An arginine on a strand of the bacterial small ribosomal subunit protein uS5 marks this binding site, placing a positive charge beside a patch of valine, isoleucine and phenylalanine side chains. Facing it is a helical minibinder of 63 residues.

Target sequence: MADSHNQSGSNSSARGGRRRPAAAPKEFEERVVEINRVTRVVKGGKRMRFRALVVIGDKNGRVAYGLGKAADVTTAVAKAVTDAKKDMRTVYLNKGTLPYLVEGKHKSAHVLIKPAQSGTGLIAGGPVRVVLDLVGVKDAAAKMLGSSNKISNIVATIDALSQMISPKAIFEQRGSRSSRDRDNKSKAQEETV

Starting binder: EDFFDKAIKAVIKYQNTFSIKELKKFRKELKEEFLKQFDTEEDKYELKNFLSLVDYVIKQREQ

The arginine is the target's Arg37, and the patch includes Val32, Ile35, Phe50 and Val73. The binder meets this surface mainly with its first and third helices. Each candidate makes one mutation in the working design, the best binder so far. All structures and binding outcomes here are predictions drawn from a modelled interface, not measurements.

## Candidate 1: Ile12

What consequence is p.Ile12Ser predicted to have for binding to the target?

Result: Predicted binding becomes far weaker. Ile12, in the binder's first helix, lies against the target strand along Val32, Val33, Glu34 and Ile35. With serine, the binder has no reliable placement, probably because a small polar side chain cannot cover this largely nonpolar stretch. Ile12 stays.

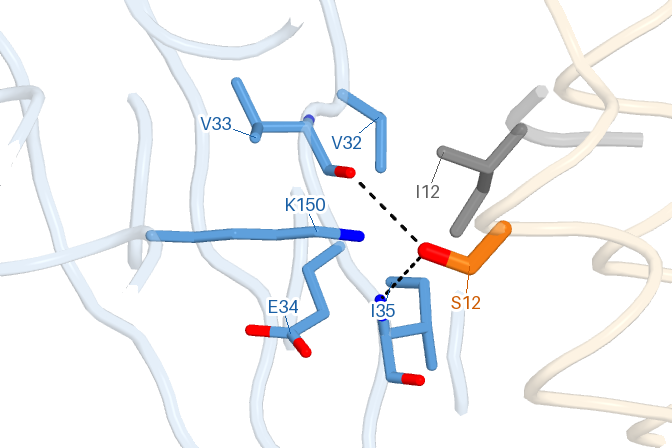
The p.Ile12Ser site, with the old side chain in gray, the new one in orange, and target Val32 to Ile35 and Lys150 in blue. Here and below, any dashes link polar atoms that lie close in one sampled model; the discussion ignores those that don't recur across predictions.

## Candidate 2: Leu53

Is the target expected to be bound less tightly after p.Leu53Phe?

Result: No, about equally tightly in the prediction. From the third helix, leucine touches target Ile35 and Val73, and phenylalanine also reaches Val32. Meanwhile, binder Tyr56 loses its contact with Val32, and binder Ile8 its contact with target Arg37. The gain and losses may cancel, and the working design is unchanged.

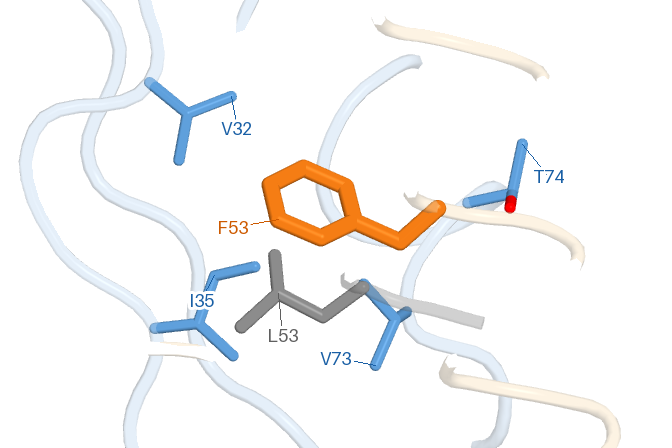
The p.Leu53Phe mutation beside target Val32, Ile35, Val73 and Thr74.

## Candidate 3: Tyr45

Is p.Tyr45Arg likely to strengthen modelled binding?

Result: No, it is predicted to weaken it. Tyr45, in the binder's third helix, forms a hydrogen bond to the backbone of target Ala71. Arginine leaves the binder's position uncertain, so its contacts cannot be read. A flexible, charged chain may be a poor substitute for a rigid ring holding a hydroxyl in place. Tyrosine is retained.

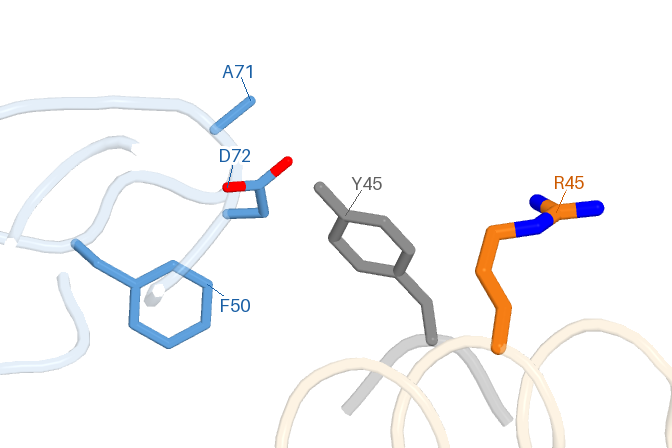
The p.Tyr45Arg mutation with target Phe50, Ala71 and Asp72.

## Candidate 4: Phe4

What does p.Phe4Leu do to predicted binding?

Result: Binding is computed to become weaker. Phe4, in the binder's first helix, only grazes target Arg37, yet with leucine no convincing bound arrangement emerges. So faint a contact does not explain the loss, though the ring may help support the binder's own fold. Phe4 remains.

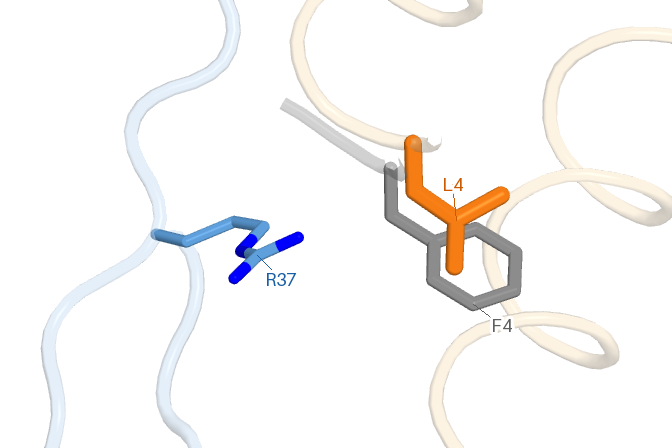
The p.Phe4Leu mutation near target Arg37.

## Candidate 5: Ile8

Will the modelled binder hold the target less tightly after p.Ile8Val?

Result: No, predicted binding is about the same. In the first helix, isoleucine rests against target Ile35 and Arg37. Valine, one carbon smaller, keeps only Ile35, while binder Phe4 gains a contact with target Phe50 that may compensate. With no clear advantage, the mutation is dropped.

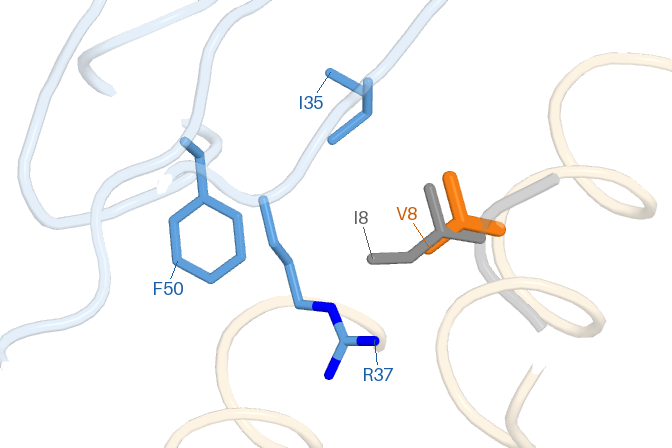
The p.Ile8Val mutation among target Ile35, Arg37 and Phe50.

## Candidate 6: Asp5

Is stronger binding to be expected from p.Asp5Pro?

Result: No, predicted binding is much weaker. Binder Asp5 forms a salt bridge with target Arg37, and the proline variant cannot be placed with confidence. Proline removes the negative charge and also lacks the backbone NH used in helical hydrogen bonding, so it may distort the first helix. Either effect could be responsible, and Asp5 stays.

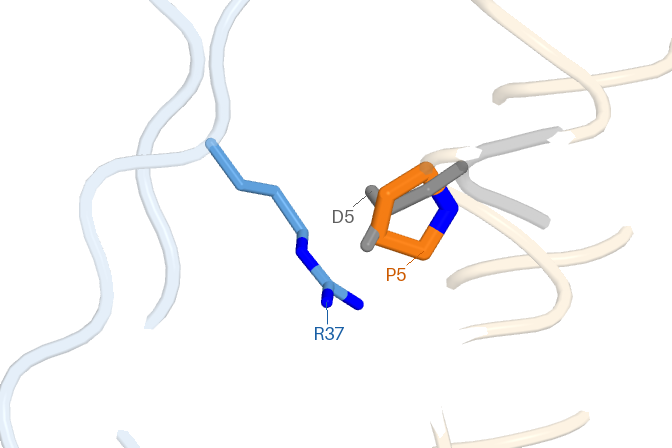
The p.Asp5Pro mutation opposite target Arg37.

## Candidate 7: Asp2

What consequence does p.Asp2Tyr have for computed binding?

Result: Essentially none is predicted. Asp2, in the binder's opening loop, also pairs with target Arg37, whereas tyrosine finds no lasting partner. Binder Ile8 loses contact with target Arg37, as does binder Leu53 with target Ile35. A salt bridge at a mobile chain end may simply be worth little. The working design keeps Asp2.

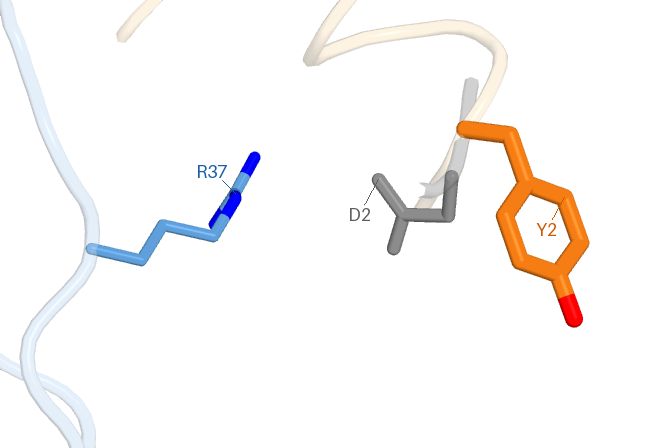
The p.Asp2Tyr mutation with target Arg37.

## Candidate 8: Asn49

Is the target predicted to be held less tightly after p.Asn49Gln?

Result: No, more tightly in the model. From the third helix, asparagine touches target Phe50 and Val73 and hydrogen bonds to the Val73 backbone. Glutamine preserves all this and adds packing and a hydrogen bond with target Asp72, so its extra reach plausibly explains the gain. Elsewhere, binder Phe4 meets target Phe50, while binder Ile8 and Leu53 lose target Arg37 and Ile35, respectively. Gln49 enters the working design.

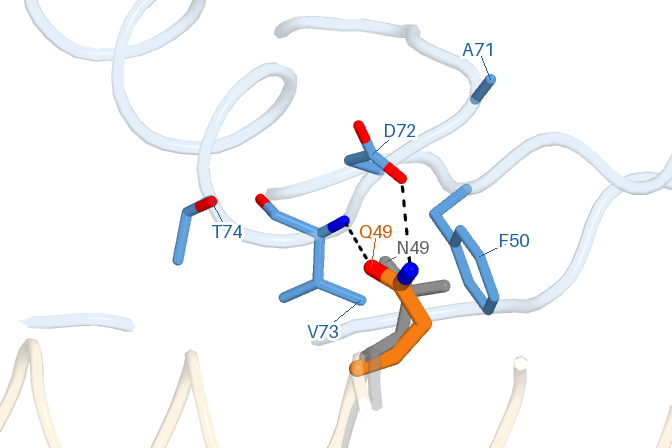
The p.Asn49Gln mutation with target Phe50 and Ala71 to Thr74.

## Candidate 9: Leu53

With Gln49 in the binder, is p.Leu53Phe likely to strengthen modelled binding?

Result: Yes, stronger binding is predicted. Leucine now touches only target Val73, and phenylalanine restores the contact with Ile35 while adding Val32. The same mutation is neutral in the starting binder, where leucine already reaches Ile35, which suggests that the larger ring pays off when there is a gap to fill. Phe53 is carried forward.

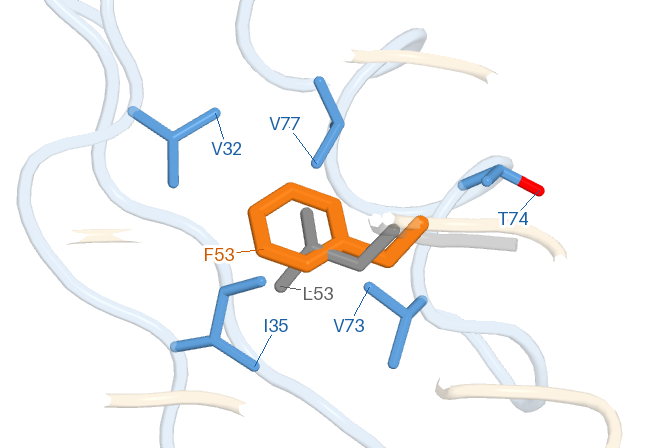
The p.Leu53Phe mutation amid target Val32, Ile35, Val73, Thr74 and Val77.

## Candidate 10: Glu29

How does p.Glu29Asp affect predicted binding?

Result: Computed binding is about unchanged. Position 29 lies in the binder's second helix, and neither residue makes steady contact with the target. Shortening the side chain while keeping its charge presumably leaves the interface as it is. The mutation is not adopted.

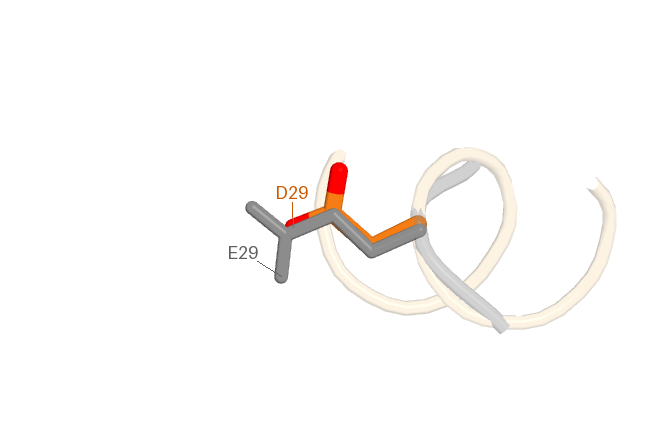
The p.Glu29Asp mutation, with no target residue near enough to show.

## Candidate 11: Tyr56

Will the modelled complex be less tightly bound after p.Tyr56Leu?

Result: Yes, looser binding is predicted. Tyr56, in the binder's third helix, hydrogen bonds to target Glu30 and leans on Val77. Leucine keeps Val77 and adds target Thr74, and binder Tyr45 gains contact with target Met48, but the hydrogen bond is gone. The added packing apparently cannot replace the ring and its hydroxyl. Tyr56 stays.

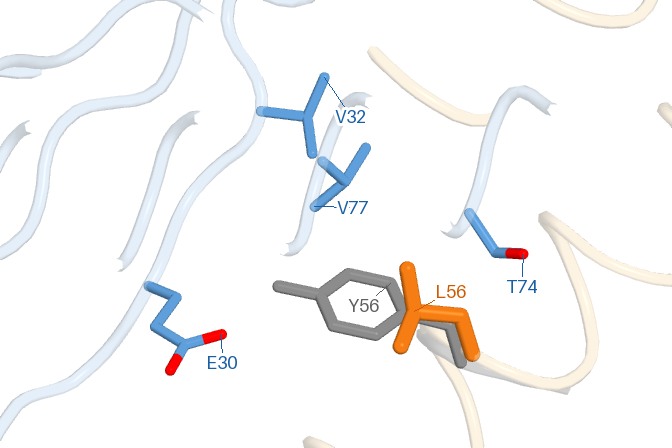
The p.Tyr56Leu mutation beside target Glu30, Val32, Thr74 and Val77.

## Candidate 12: Glu46

Is p.Glu46Arg expected to strengthen binding?

Result: No, it weakens predicted binding. Glu46, in the binder's third helix, forms a salt bridge with target Arg37. The mutation puts a positive charge next to that arginine, probably turning attraction into repulsion. It is set aside.

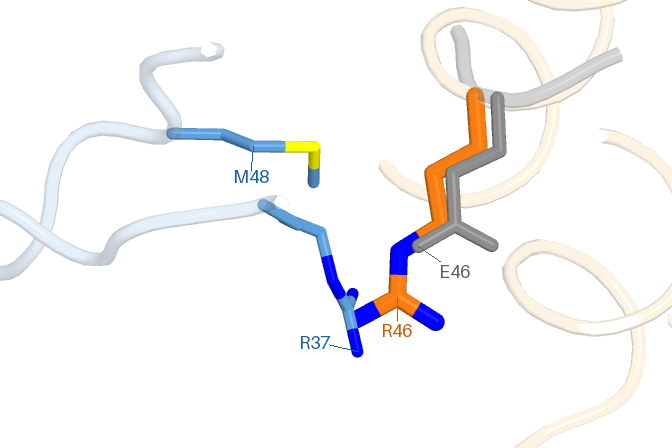
The p.Glu46Arg mutation near target Arg37 and Met48.

## Candidate 13: Lys59

What consequence is p.Lys59Arg predicted to have for binding?

Result: Modelled binding becomes stronger. Neither lysine nor arginine at this position, late in the binder's third helix, keeps a stable contact with the target, and both are positively charged. The contacts therefore offer no explanation. Arg59 joins the working design.

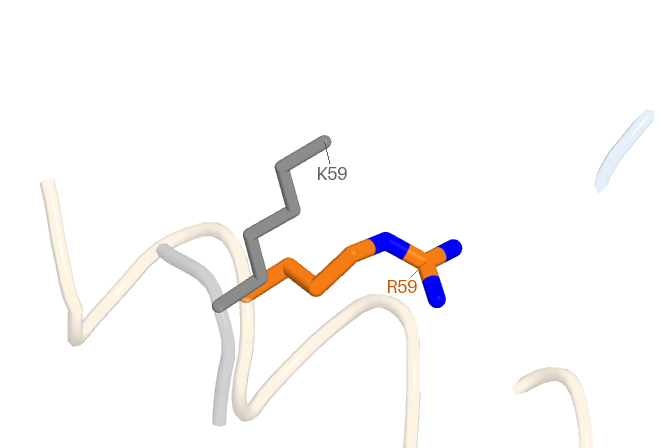
The p.Lys59Arg mutation, with no target residue close enough to draw.

## Candidate 14: Asn16

Is the target expected to be bound less tightly after p.Asn16Ser?

Result: No, tighter binding is predicted. Asparagine and serine both sit against target Arg31 from the binder's first helix. The smaller side chain may fit more comfortably, but the unchanged contact leaves the cause open. Ser16 is carried forward.

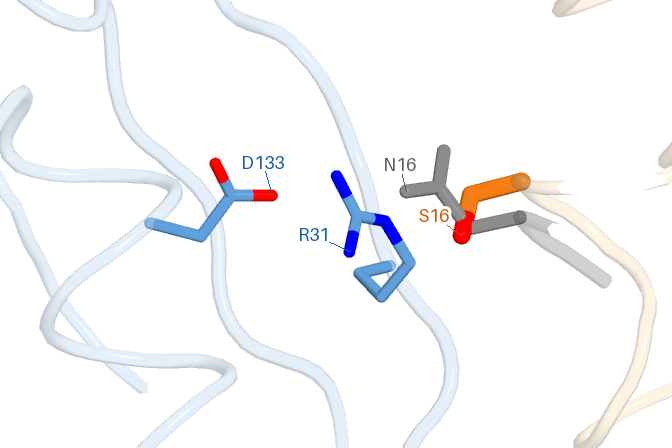
The p.Asn16Ser mutation with target Arg31 and Asp133.

## Candidate 15: Glu46

Is p.Glu46Leu likely to strengthen computed binding?

Result: Yes, predicted binding improves. The salt bridge to target Arg37 gives way to packing against Arg37 and Met48. Arginine has a hydrocarbon stem beneath its charged tip, and together with methionine it can offer leucine a nonpolar seat. Binder Asp2 and Asp5 still pair with the charge, which may make the glutamate dispensable. Leu46 enters the working design.

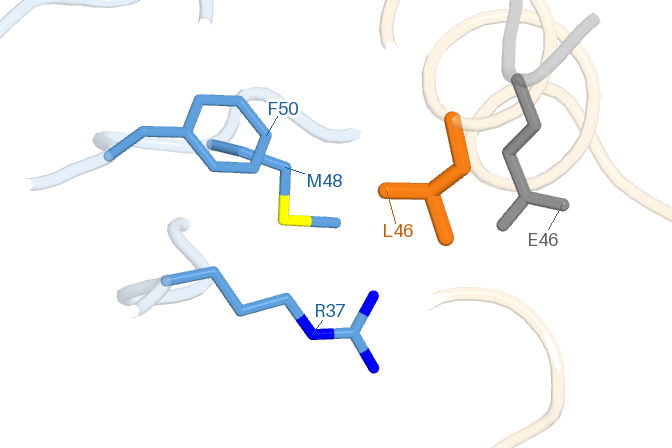
The p.Glu46Leu mutation among target Arg37, Met48 and Phe50.

## Candidate 16: Ile12

What does p.Ile12Asn do to modelled binding?

Result: Predicted binding becomes far weaker. Asparagine keeps contact with target Glu34 and Ile35 and hydrogen bonds to the Ile35 backbone, but it loses Val32 and Val33, and the binder shifts. Binder Gln15 no longer rests on target Arg31 and Val32, nor binder Ser16 on Arg31.

In exchange, binder Gln15 and Tyr45 bond to the target backbone at Val33 and Met48, respectively, and binder Tyr56 touches target Val32. As with serine, a polar side chain seems unable to replace the nonpolar bulk here, even with new hydrogen bonds. Ile12 stays.

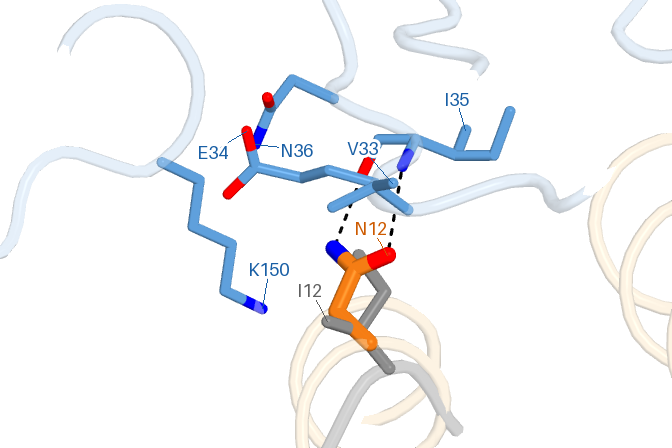
The p.Ile12Asn mutation, with the old binder overlaid on the new pose, beside target Val33 to Asn36 and Lys150.

## Candidate 17: Gln15

Is the target predicted to be bound less tightly after p.Gln15Met?

Result: Yes, less tightly in the model. From the first helix, both side chains lie against target Arg31 and Val32, but only glutamine hydrogen bonds to the Val32 backbone. Since methionine is similar in size and keeps the packing, the missing bond is the likely cause. Gln15 is retained.

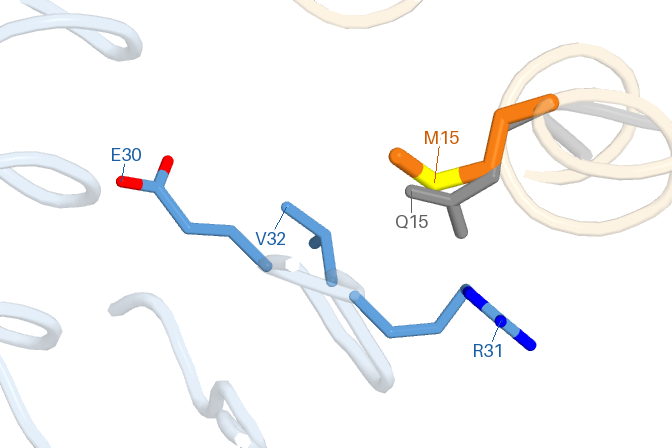
The p.Gln15Met mutation beside target Glu30, Arg31 and Val32.

## The final design

The best design overall is candidate 15, which combines p.Asn16Ser, p.Glu46Leu, p.Asn49Gln, p.Leu53Phe and p.Lys59Arg. It is predicted to bind far better than the starting binder, and its interface is modelled with confidence.

Final binder: EDFFDKAIKAVIKYQSTFSIKELKKFRKELKEEFLKQFDTEEDKYLLKQFLSFVDYVIRQREQ

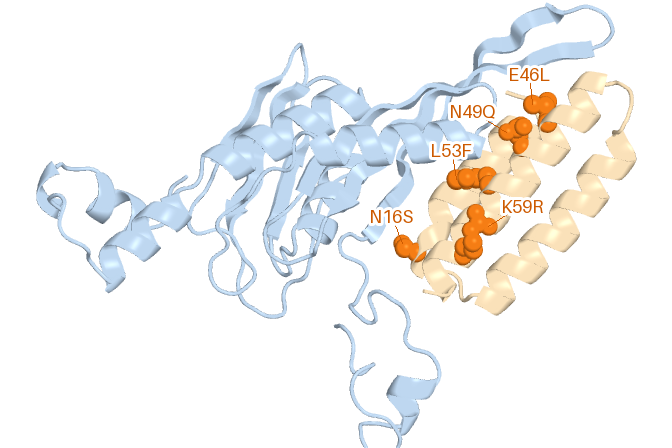
The whole final complex, with the target in pale blue, the binder in pale orange, and side chains that differ from the start as orange spheres.

## What this target wants

The predictions favor a nonpolar center bordered by well-placed hydrogen bonds. At the center, binder Ile12 covers the target strand from Val32 to Ile35, and binder Phe53 spans target Val32, Ile35 and Val73, an advantage seen only once Gln49 is in the binder. Binder position 8 accepts either isoleucine or valine.

Around this center, the favored side chains both pack and hydrogen bond. Binder Gln15 reaches the backbone of target Val32, and binder Tyr45 that of target Ala71. Binder Gln49 engages target Asp72 and the Val73 backbone, while binder Tyr56 bonds to target Glu30.

Near target Arg37, the predictions favor aspartate at binder position 5, phenylalanine at 4 and leucine at 46, while the acid at 2 appears replaceable. Binder Ser16 and Arg59 are also preferred, for reasons the contacts do not reveal.

The changes to avoid, on these predictions, are above all a small polar residue at binder position 12 or proline at 5. Smaller losses follow from a positive charge at 46, leucine at 4, or giving up Gln15, Tyr45 or Tyr56 in the binder.